Client: The target is a putative pre-16S rRNA nuclease from Candidatus Magasanikbacteria.

Target sequence: MYPILGIDYGTARIGCAIADAATHIPLPHATIQVKTKEDAFARIVRMVSDERIATVVVGLPLGQEGKETPMSAKAHAFGEELKQKINANVVFEDERYTSRMGKEASNPKEQRTKGNADQRAAMFIVERFIGRL

Starting nanobody: QVQLQESGGGLVQPGGSLRLSCAASGSTSRIIYTGWYRQDPGKGRELVALIARGGRTAYAGSVKGRFTISRDNAKNTVYLEMSSLKPEDTAVYYCNALSREGGGALLSFWGQGTQVTVSS

A model of the two together, with the target as the first chain:
């Protein structure tokens, strides 16, 4: 199951966090600047190979009451297509309830840093998946 | 568990039309998205069309304007109406559903696939 790669998918940027097998603690890993969809897949595929990722967790930014959003649809399709390109398991996590752990408790200064914000979102995605186990 | 059964594939001439069906059974009330993916020999599956529970749709650029995804809730069935078919649309078409299961987990389910062949 470990290492776990968390993905905060976006059309401009993709935030990445990894929880390794030794600590099980998600840490910031990278932010990918998206040029094309194909380039983003190639970068993620290389990361999965280089880091020997066993599980990829893709966050779905669902809306109020768990309803779909345009971005959650794109994230879902991204994850399903990624499954076809890697040997790791790909699973999804609902991002709706990040406010309790992220916004309300987080350092406001860090929320203004776009790259850090993307990586923190990915960390929370992994943390939520681990807590479900 | 969600089970998905595709039907409606076949052989068709270029410019022709087909309608694919994806019948869902089991725990269908929790489905968030249903979609169609297709796979060329030796390649991965790629998104063709997606329909959300609320009715919003999305399409791959290569099929936009030619394919239409729709849903019949009474039959728990999602359709892909394919028109102006081209040889490059030849693929196995798979139905996929993302469902919210007990405990809040998000799980994907796949059908067995249905072959579409567009050939002169």
């Amino acid at each position: 199951m470990y290492p776990i790669l968390g993905i905060d998918y976006g059309t401009a940027r993709i935030g990445c966090a990894i929880a390794d097998a030794a600590t099980h603690i998600p840490l910031p890993h990278a932010t990918i600047q998206v040029k094309t969809k194909e380039d983003a897949f190639a970068r993620i595929v290389r990361m999965v190979s280089d880091e020997r990722i066993a599980t990829v967790v893709v966050g779905l930014p669902l809306g109020q009451e768990g309803k779909e959003t345009p971005m959650s649809a794109k994230a879902h399709a991204f994850g399903e297509e990624l499954k076809q390109k890697i040997n790791a398991n790909v699973v999804f996590e609902d991002e709706r309830y990040t406010s309790r752990m992220g916004k309300e408790a987080s350092n406001p200064k860090e929320q203004r840093t776009k790259g850090n914000a993307d990586q923190r979102a990915a960390m929370f995605i992994v943390e939520r998946f681990i807590g479900r186990l | 568990q969600v089970q998905l059964q595709e039907s409606g594939g076949g052989l068709v001439q270029p410019g022709g039309s087909l309608r694919l069906s994806c019948a869902a059974s089991g725990s269908t009330s929790r489905i968030i998205y249903t979609g169609w993916y297709r796979q060329d020999p030796g390649k991965g599956r790629e998104l063709v069309a997606l329909i959300a529970r609320g009715g919003r749709t999305a399409y791959a650029g290569s099929v936009k304007g030619r394919f239409t995804i729709s849903r019949d809730n009474a039959k728990n069935t999602v359709y892909l109406e394919m028109s102006s078919l081209k040889p490059e649309d030849t693929a196995v078409y798979y139905c996929n559903a993302l469902s919210r299961e007990g405990g809040g987990a998000l799980l994907s389910f796949w059908g067995q696939g249905t072959q579409v062949t567009v050939s002169s």

Consultant: All structures and binding effects here are computed predictions, not experimental measurements.

Client: The first trial is p.Tyr33Phe, numbering sequentially along each chain. In the binder's CDR1, Tyr33 lies against target Glu68, Ser72, Ala73 and His76, hydrogen bonding to Ser72 and the Ala73 backbone. Is binding tightened or loosened?

Consultant: Tightened, by the look of the prediction, so this becomes the parent. Phe33 still meets Glu68, Ser72 and His76, though both hydrogen bonds go, as does one from binder Gly54 to Glu68. The ring probably matters more than the hydroxyl, which is costly to bury.

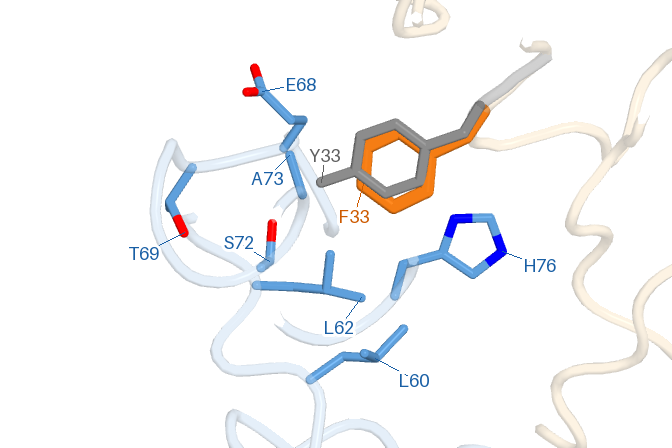
The p.Tyr33Phe site with the old side chain gray, the new one orange and target residues blue, including Glu68, Ser72, Ala73 and His76. Throughout, dashed lines are the polar contacts of just the one model drawn; a bond that most other predictions lack is treated as absent in the text.

Client: Binder Gly54, in CDR2, now has no stable contact with the target. Tell me whether p.Gly54Asn affects binding.

Consultant: It seems to: predicted binding weakens sharply, and the parent stays. No reliable bound arrangement emerges, so contacts cannot explain the loss. This version of the loop may accommodate a side chain poorly.

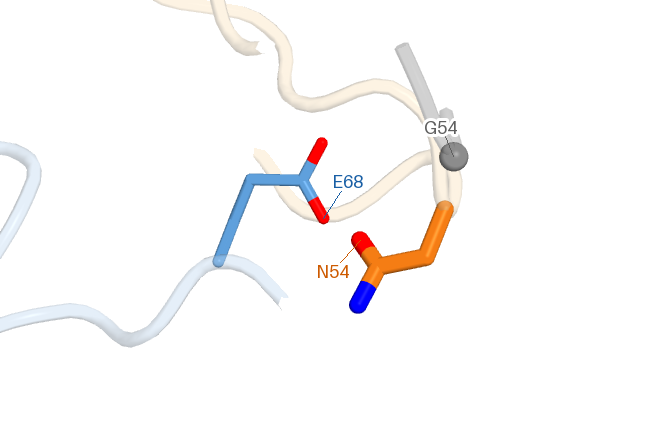
The p.Gly54Asn change beside target Glu68.

Client: Leu98, in the binder's CDR3, rests on target His76 and Phe92. Is p.Leu98Met worth pursuing?

Consultant: No, it is predicted to bind far worse, and the model cannot place the binder with confidence. Methionine is also hydrophobic, but its flexible, unbranched chain may fit these two rings less snugly.

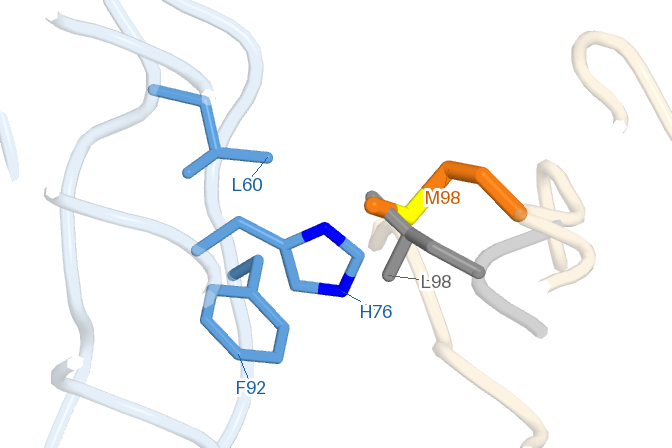
The p.Leu98Met change with target Leu60, His76 and Phe92.

Client: Binder Thr57, in CDR2, makes no lasting contact with the target. If you tried p.Thr57Ile, what would you anticipate?

Consultant: Essentially no change in predicted binding, so the parent keeps threonine. Isoleucine finds no steady partner either, and its extra hydrophobic surface presumably goes unused.

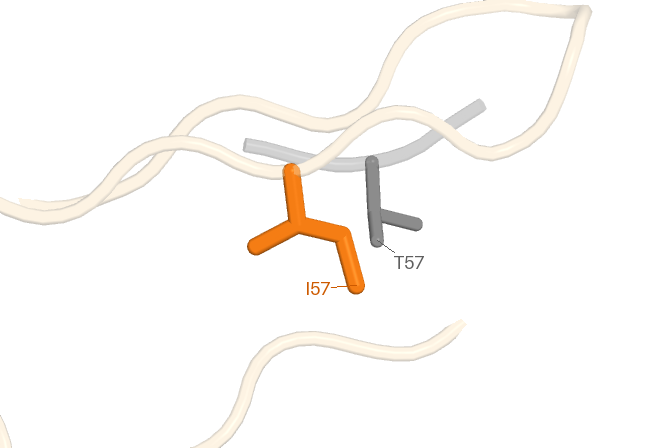
The p.Thr57Ile change, with no target residue close enough to draw.

Client: Back at binder Leu98, against target His76 and Phe92, does p.Leu98Phe tighten or loosen binding?

Consultant: The prediction has it greatly loosened, with no trustworthy docking, so leucine stays. A rigid ring may be too bulky. Together with the methionine result, this suggests that the site selects for shape as well as hydrophobicity.

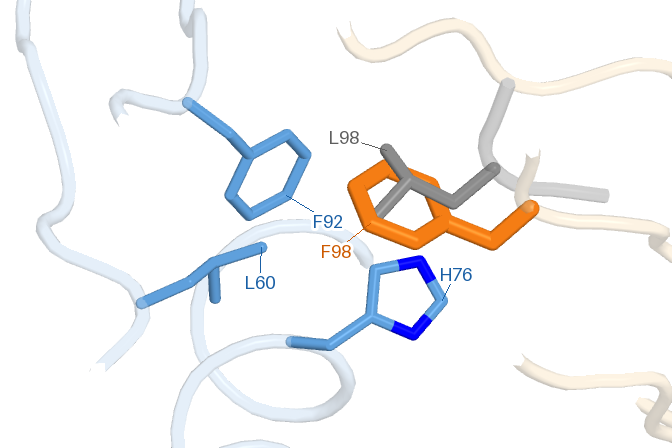
The p.Leu98Phe change with target Leu60, His76 and Phe92.

Client: Arg56, in the binder's CDR2, leans on target Glu68 and forms a salt bridge with it. Does p.Arg56Tyr affect binding?

Consultant: It seems to: predicted binding improves, giving a new parent. Tyr56 settles on Pro70 and Ala73 in a target helix, and binder Asn96 gains a hydrogen bond to His76. Covering those small nonpolar residues with a flat ring is probably worth more than a salt bridge that competes with water.

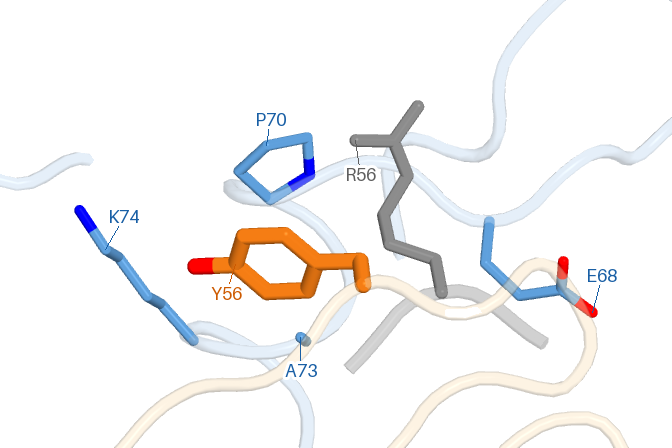
The p.Arg56Tyr change with target Glu68, Pro70, Ala73 and Lys74.

Client: Besides that bond to His76, Asn96 in the binder's CDR3 touches target Glu80. Is p.Asn96Gly worth pursuing?

Consultant: No, computed binding is much worse, and the binder's position becomes uncertain. Glycine has no side chain to offer either residue and may also make the base of the loop too mobile. Asn96 stays.

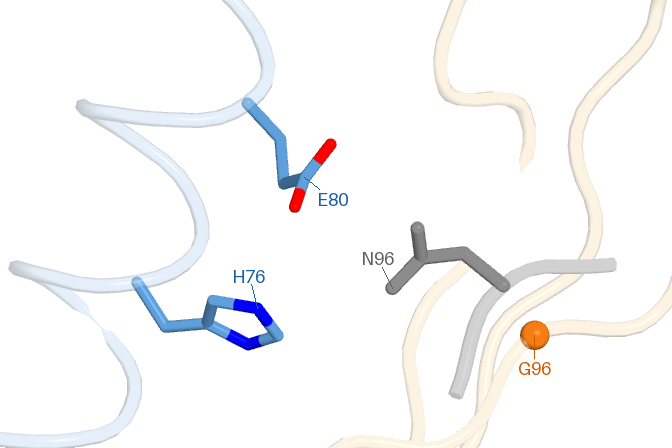
The p.Asn96Gly change with target His76 and Glu80.

Client: In the binder, Gly54 now grazes target Glu68, and Ala105 in CDR3 grazes target Arg132. What would you anticipate from p.Gly54Asn/p.Ala105Leu?

Consultant: A predicted improvement, and both changes enter the parent. Asn54 nestles against Glu68 and forms hydrogen bonds involving the backbone of each residue, while Leu105 only brushes Arg132. Asn54 did badly alone in the earlier parent, so Tyr56 or Leu105 may provide a setting that suits it. Neither change in this pair can take the credit alone.

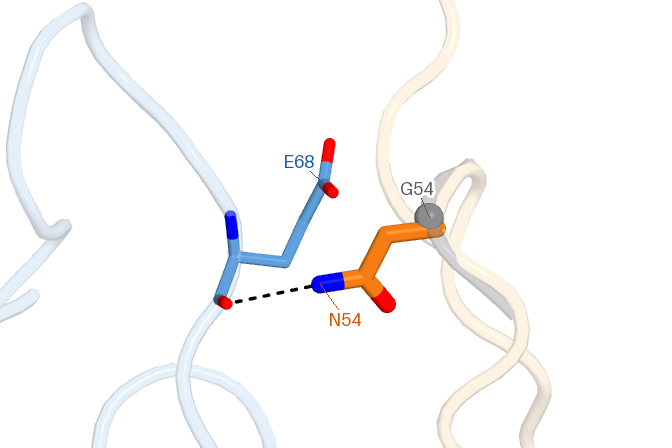
The p.Gly54Asn change of this pair, beside target Glu68.

Client: Glu101, in the binder's CDR3, has no regular partner on the target. With p.Glu101Gln, is binding tightened or loosened?

Consultant: Tightened, according to the model, and it is carried forward. Gln101 has no partner either, but the backbones of binder Gly102 and Gly104 gain hydrogen bonds to target Arg132 and the Asp94 backbone, respectively. Binder Asn54 adds a bond to Glu68, while binder Ser108 loses one to Lys83. The effect looks indirect: removing a negative charge may let the loop settle near acidic target residues Glu93 and Asp94.

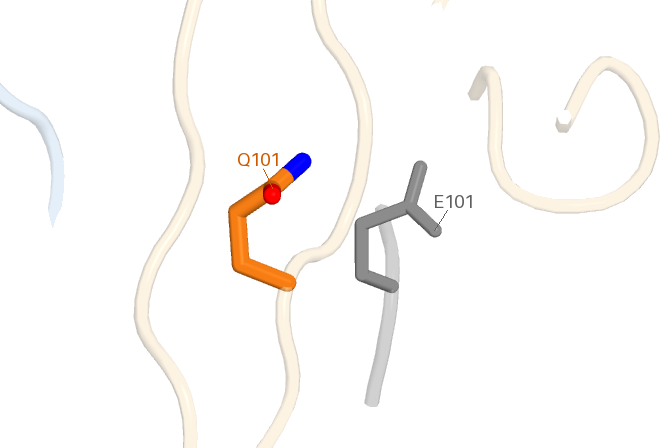
The p.Glu101Gln change, with no target residue close enough to draw.

Client: Binder Tyr56 covers target Pro70 and Ala73. Tell me whether the reversion p.Tyr56Arg affects binding in this parent.

Consultant: It appears to: modelled binding weakens greatly, so tyrosine stays. Arg56 reaches only Pro70, without its old salt bridge, and binder Asn54 loses its packing and two hydrogen bonds with Glu68. The ring may help hold the neighboring part of CDR2 in place.

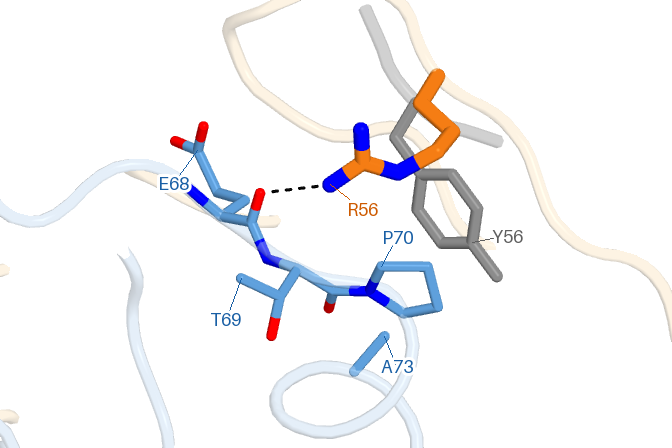
The p.Tyr56Arg change with target Glu68, Thr69, Pro70 and Ala73.

Client: Is p.Tyr56Lys, replacing that same ring on Pro70 and Ala73, worth pursuing?

Consultant: No, it is expected to bind far worse. Lys56 makes no stable contact, and binder Asn54 loses all its hydrogen bonds to target Glu68. A flexible, positively charged chain seems a poor substitute for the ring, even with a glutamate nearby.

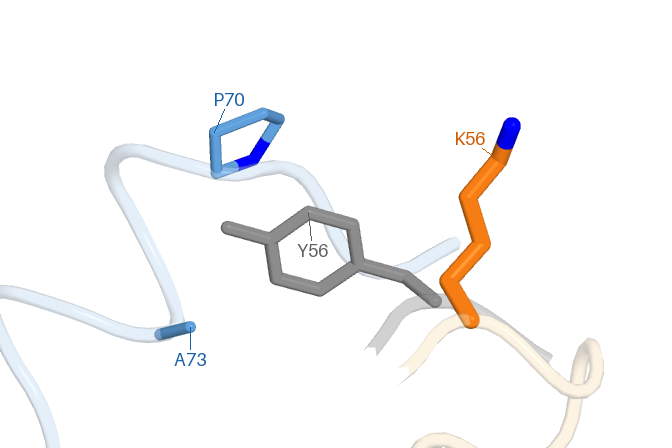
The p.Tyr56Lys change with target Pro70 and Ala73.

Client: Ala52, in the binder's CDR2, sits against target Glu68. What outcome would you anticipate for p.Ala52Pro?

Consultant: A steep predicted decline, so the parent stands. Pro52 still touches Glu68, but binder Asn54 loses two hydrogen bonds to it, and binder framework residue Leu47 loses its backbone bond to Glu81. Proline restricts the backbone and lacks an amide hydrogen, so it may distort the loop and shift the binder.

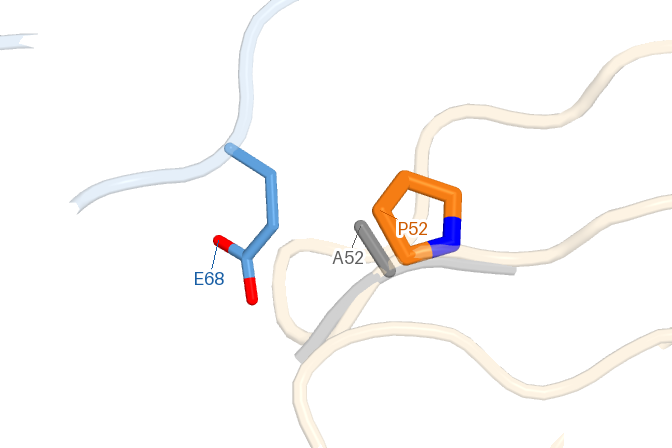
The p.Ala52Pro change beside target Glu68.

Client: Binder Tyr56 still lies on Pro70 and Ala73. Arg100, in CDR3, forms a salt bridge with target Asp94 and a hydrogen bond to the Gly66 backbone, close to the like charge of target Arg96. Does p.Tyr56Arg/p.Arg100Ser tighten or loosen binding?

Consultant: It loosens it greatly in the prediction, leaving no dependable bound structure, and neither change is kept. Serine would relieve any repulsion from Arg96 but forfeit the salt bridge. Since p.Tyr56Arg was already very damaging alone, the effect of p.Arg100Ser cannot be separated out.

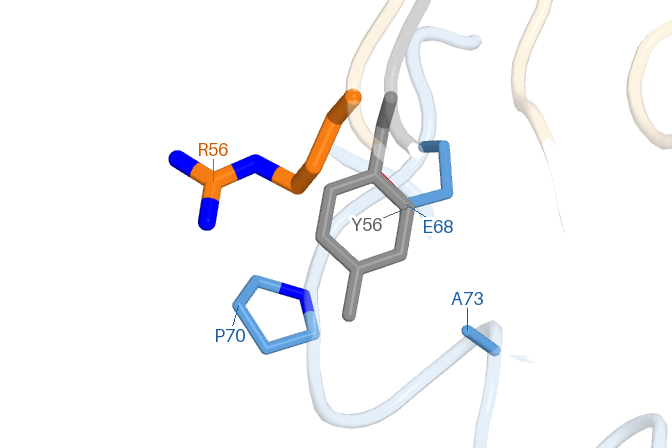
The p.Tyr56Arg change of this pair, with target Glu68, Pro70 and Ala73.

Client: Binder Asn54 presses on target Glu68 and makes three kinds of hydrogen bond with it. Does p.Asn54Thr affect binding?

Consultant: It seems to: predicted binding weakens, so asparagine stays. Thr54 keeps two of those bonds but loses the one to the Glu68 backbone, and it rests on target Lys67 instead. Its shorter, branched side chain probably cannot match the reach of the amide in this parent.

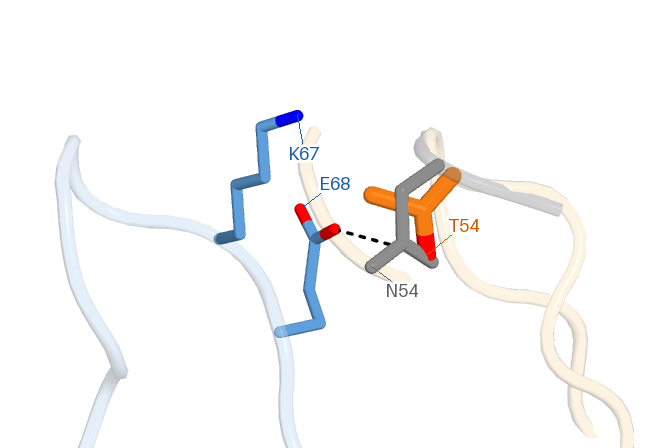
The p.Asn54Thr change with target Lys67 and Glu68.

Client: Ala58, in the binder's CDR2, has no steady contact with the target. Is p.Ala58Leu worth pursuing?

Consultant: Yes, it is predicted to bind better, and it is kept. Leu58 reaches target Ala73 and Lys74, although binder Gly102 loses its bond to Arg132. The longer side chain probably extends the nonpolar contact beside Tyr56, using the hydrocarbon part of the lysine.

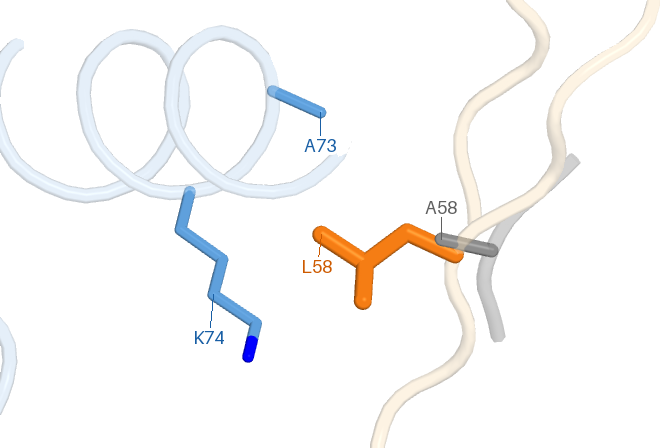
The p.Ala58Leu change with target Ala73 and Lys74.

Client: Which design is best overall?

Consultant: The one carrying p.Tyr33Phe/p.Gly54Asn/p.Arg56Tyr/p.Ala58Leu/p.Glu101Gln/p.Ala105Leu. It is predicted to bind far better than the starting nanobody, with a confidently modelled interface.

Its sequence: QVQLQESGGGLVQPGGSLRLSCAASGSTSRIIFTGWYRQDPGKGRELVALIARNGYTLYAGSVKGRFTISRDNAKNTVYLEMSSLKPEDTAVYYCNALSRQGGGLLLSFWGQGTQVTVSS

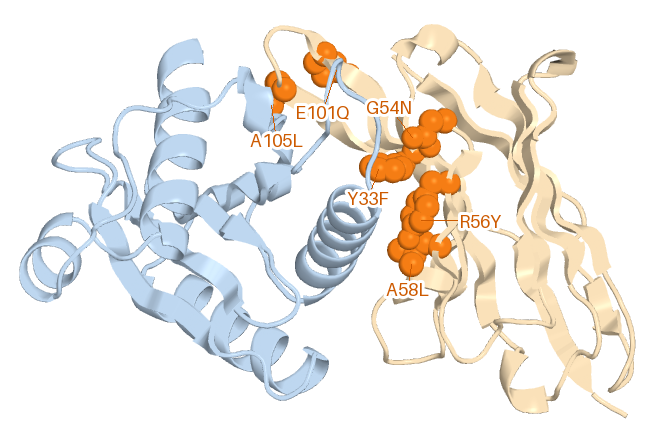
The whole final complex, with the target pale blue, the binder pale orange and side chains that differ from the start as orange spheres.

Client: What does this target want from a binder?

Consultant: The predictions favor nonpolar cover along the target helix around Pro70, Ala73 and His76. In the binder, that means phenylalanine at 33, tyrosine at 56, leucine at 58, and leucine at 98, which spans His76 and Phe92. They also favor amides at polar sites: Asn96 for target His76 and Glu80 and, alongside Tyr56 and Leu105, Asn54 for target Glu68. Neutral glutamine is preferred to glutamate at binder position 101.

In the final model, binder Leu105 lies on Val91, Phe129 and Arg132, Leu106 runs along the target strand from Phe92 to Asp94, and Arg100 pairs with Asp94. Framework residues Tyr37, Arg45, Leu47 and Trp110 cover the target helix from Ala77 to Gln84. No trial isolates what these positions contribute.

In the binder, the predictions argue against arginine or lysine at 56, methionine or phenylalanine at 98, glycine at 96, proline at 52 and threonine at 54. Added hydrophobic bulk appears to offer nothing at 57, where it does not reach the target.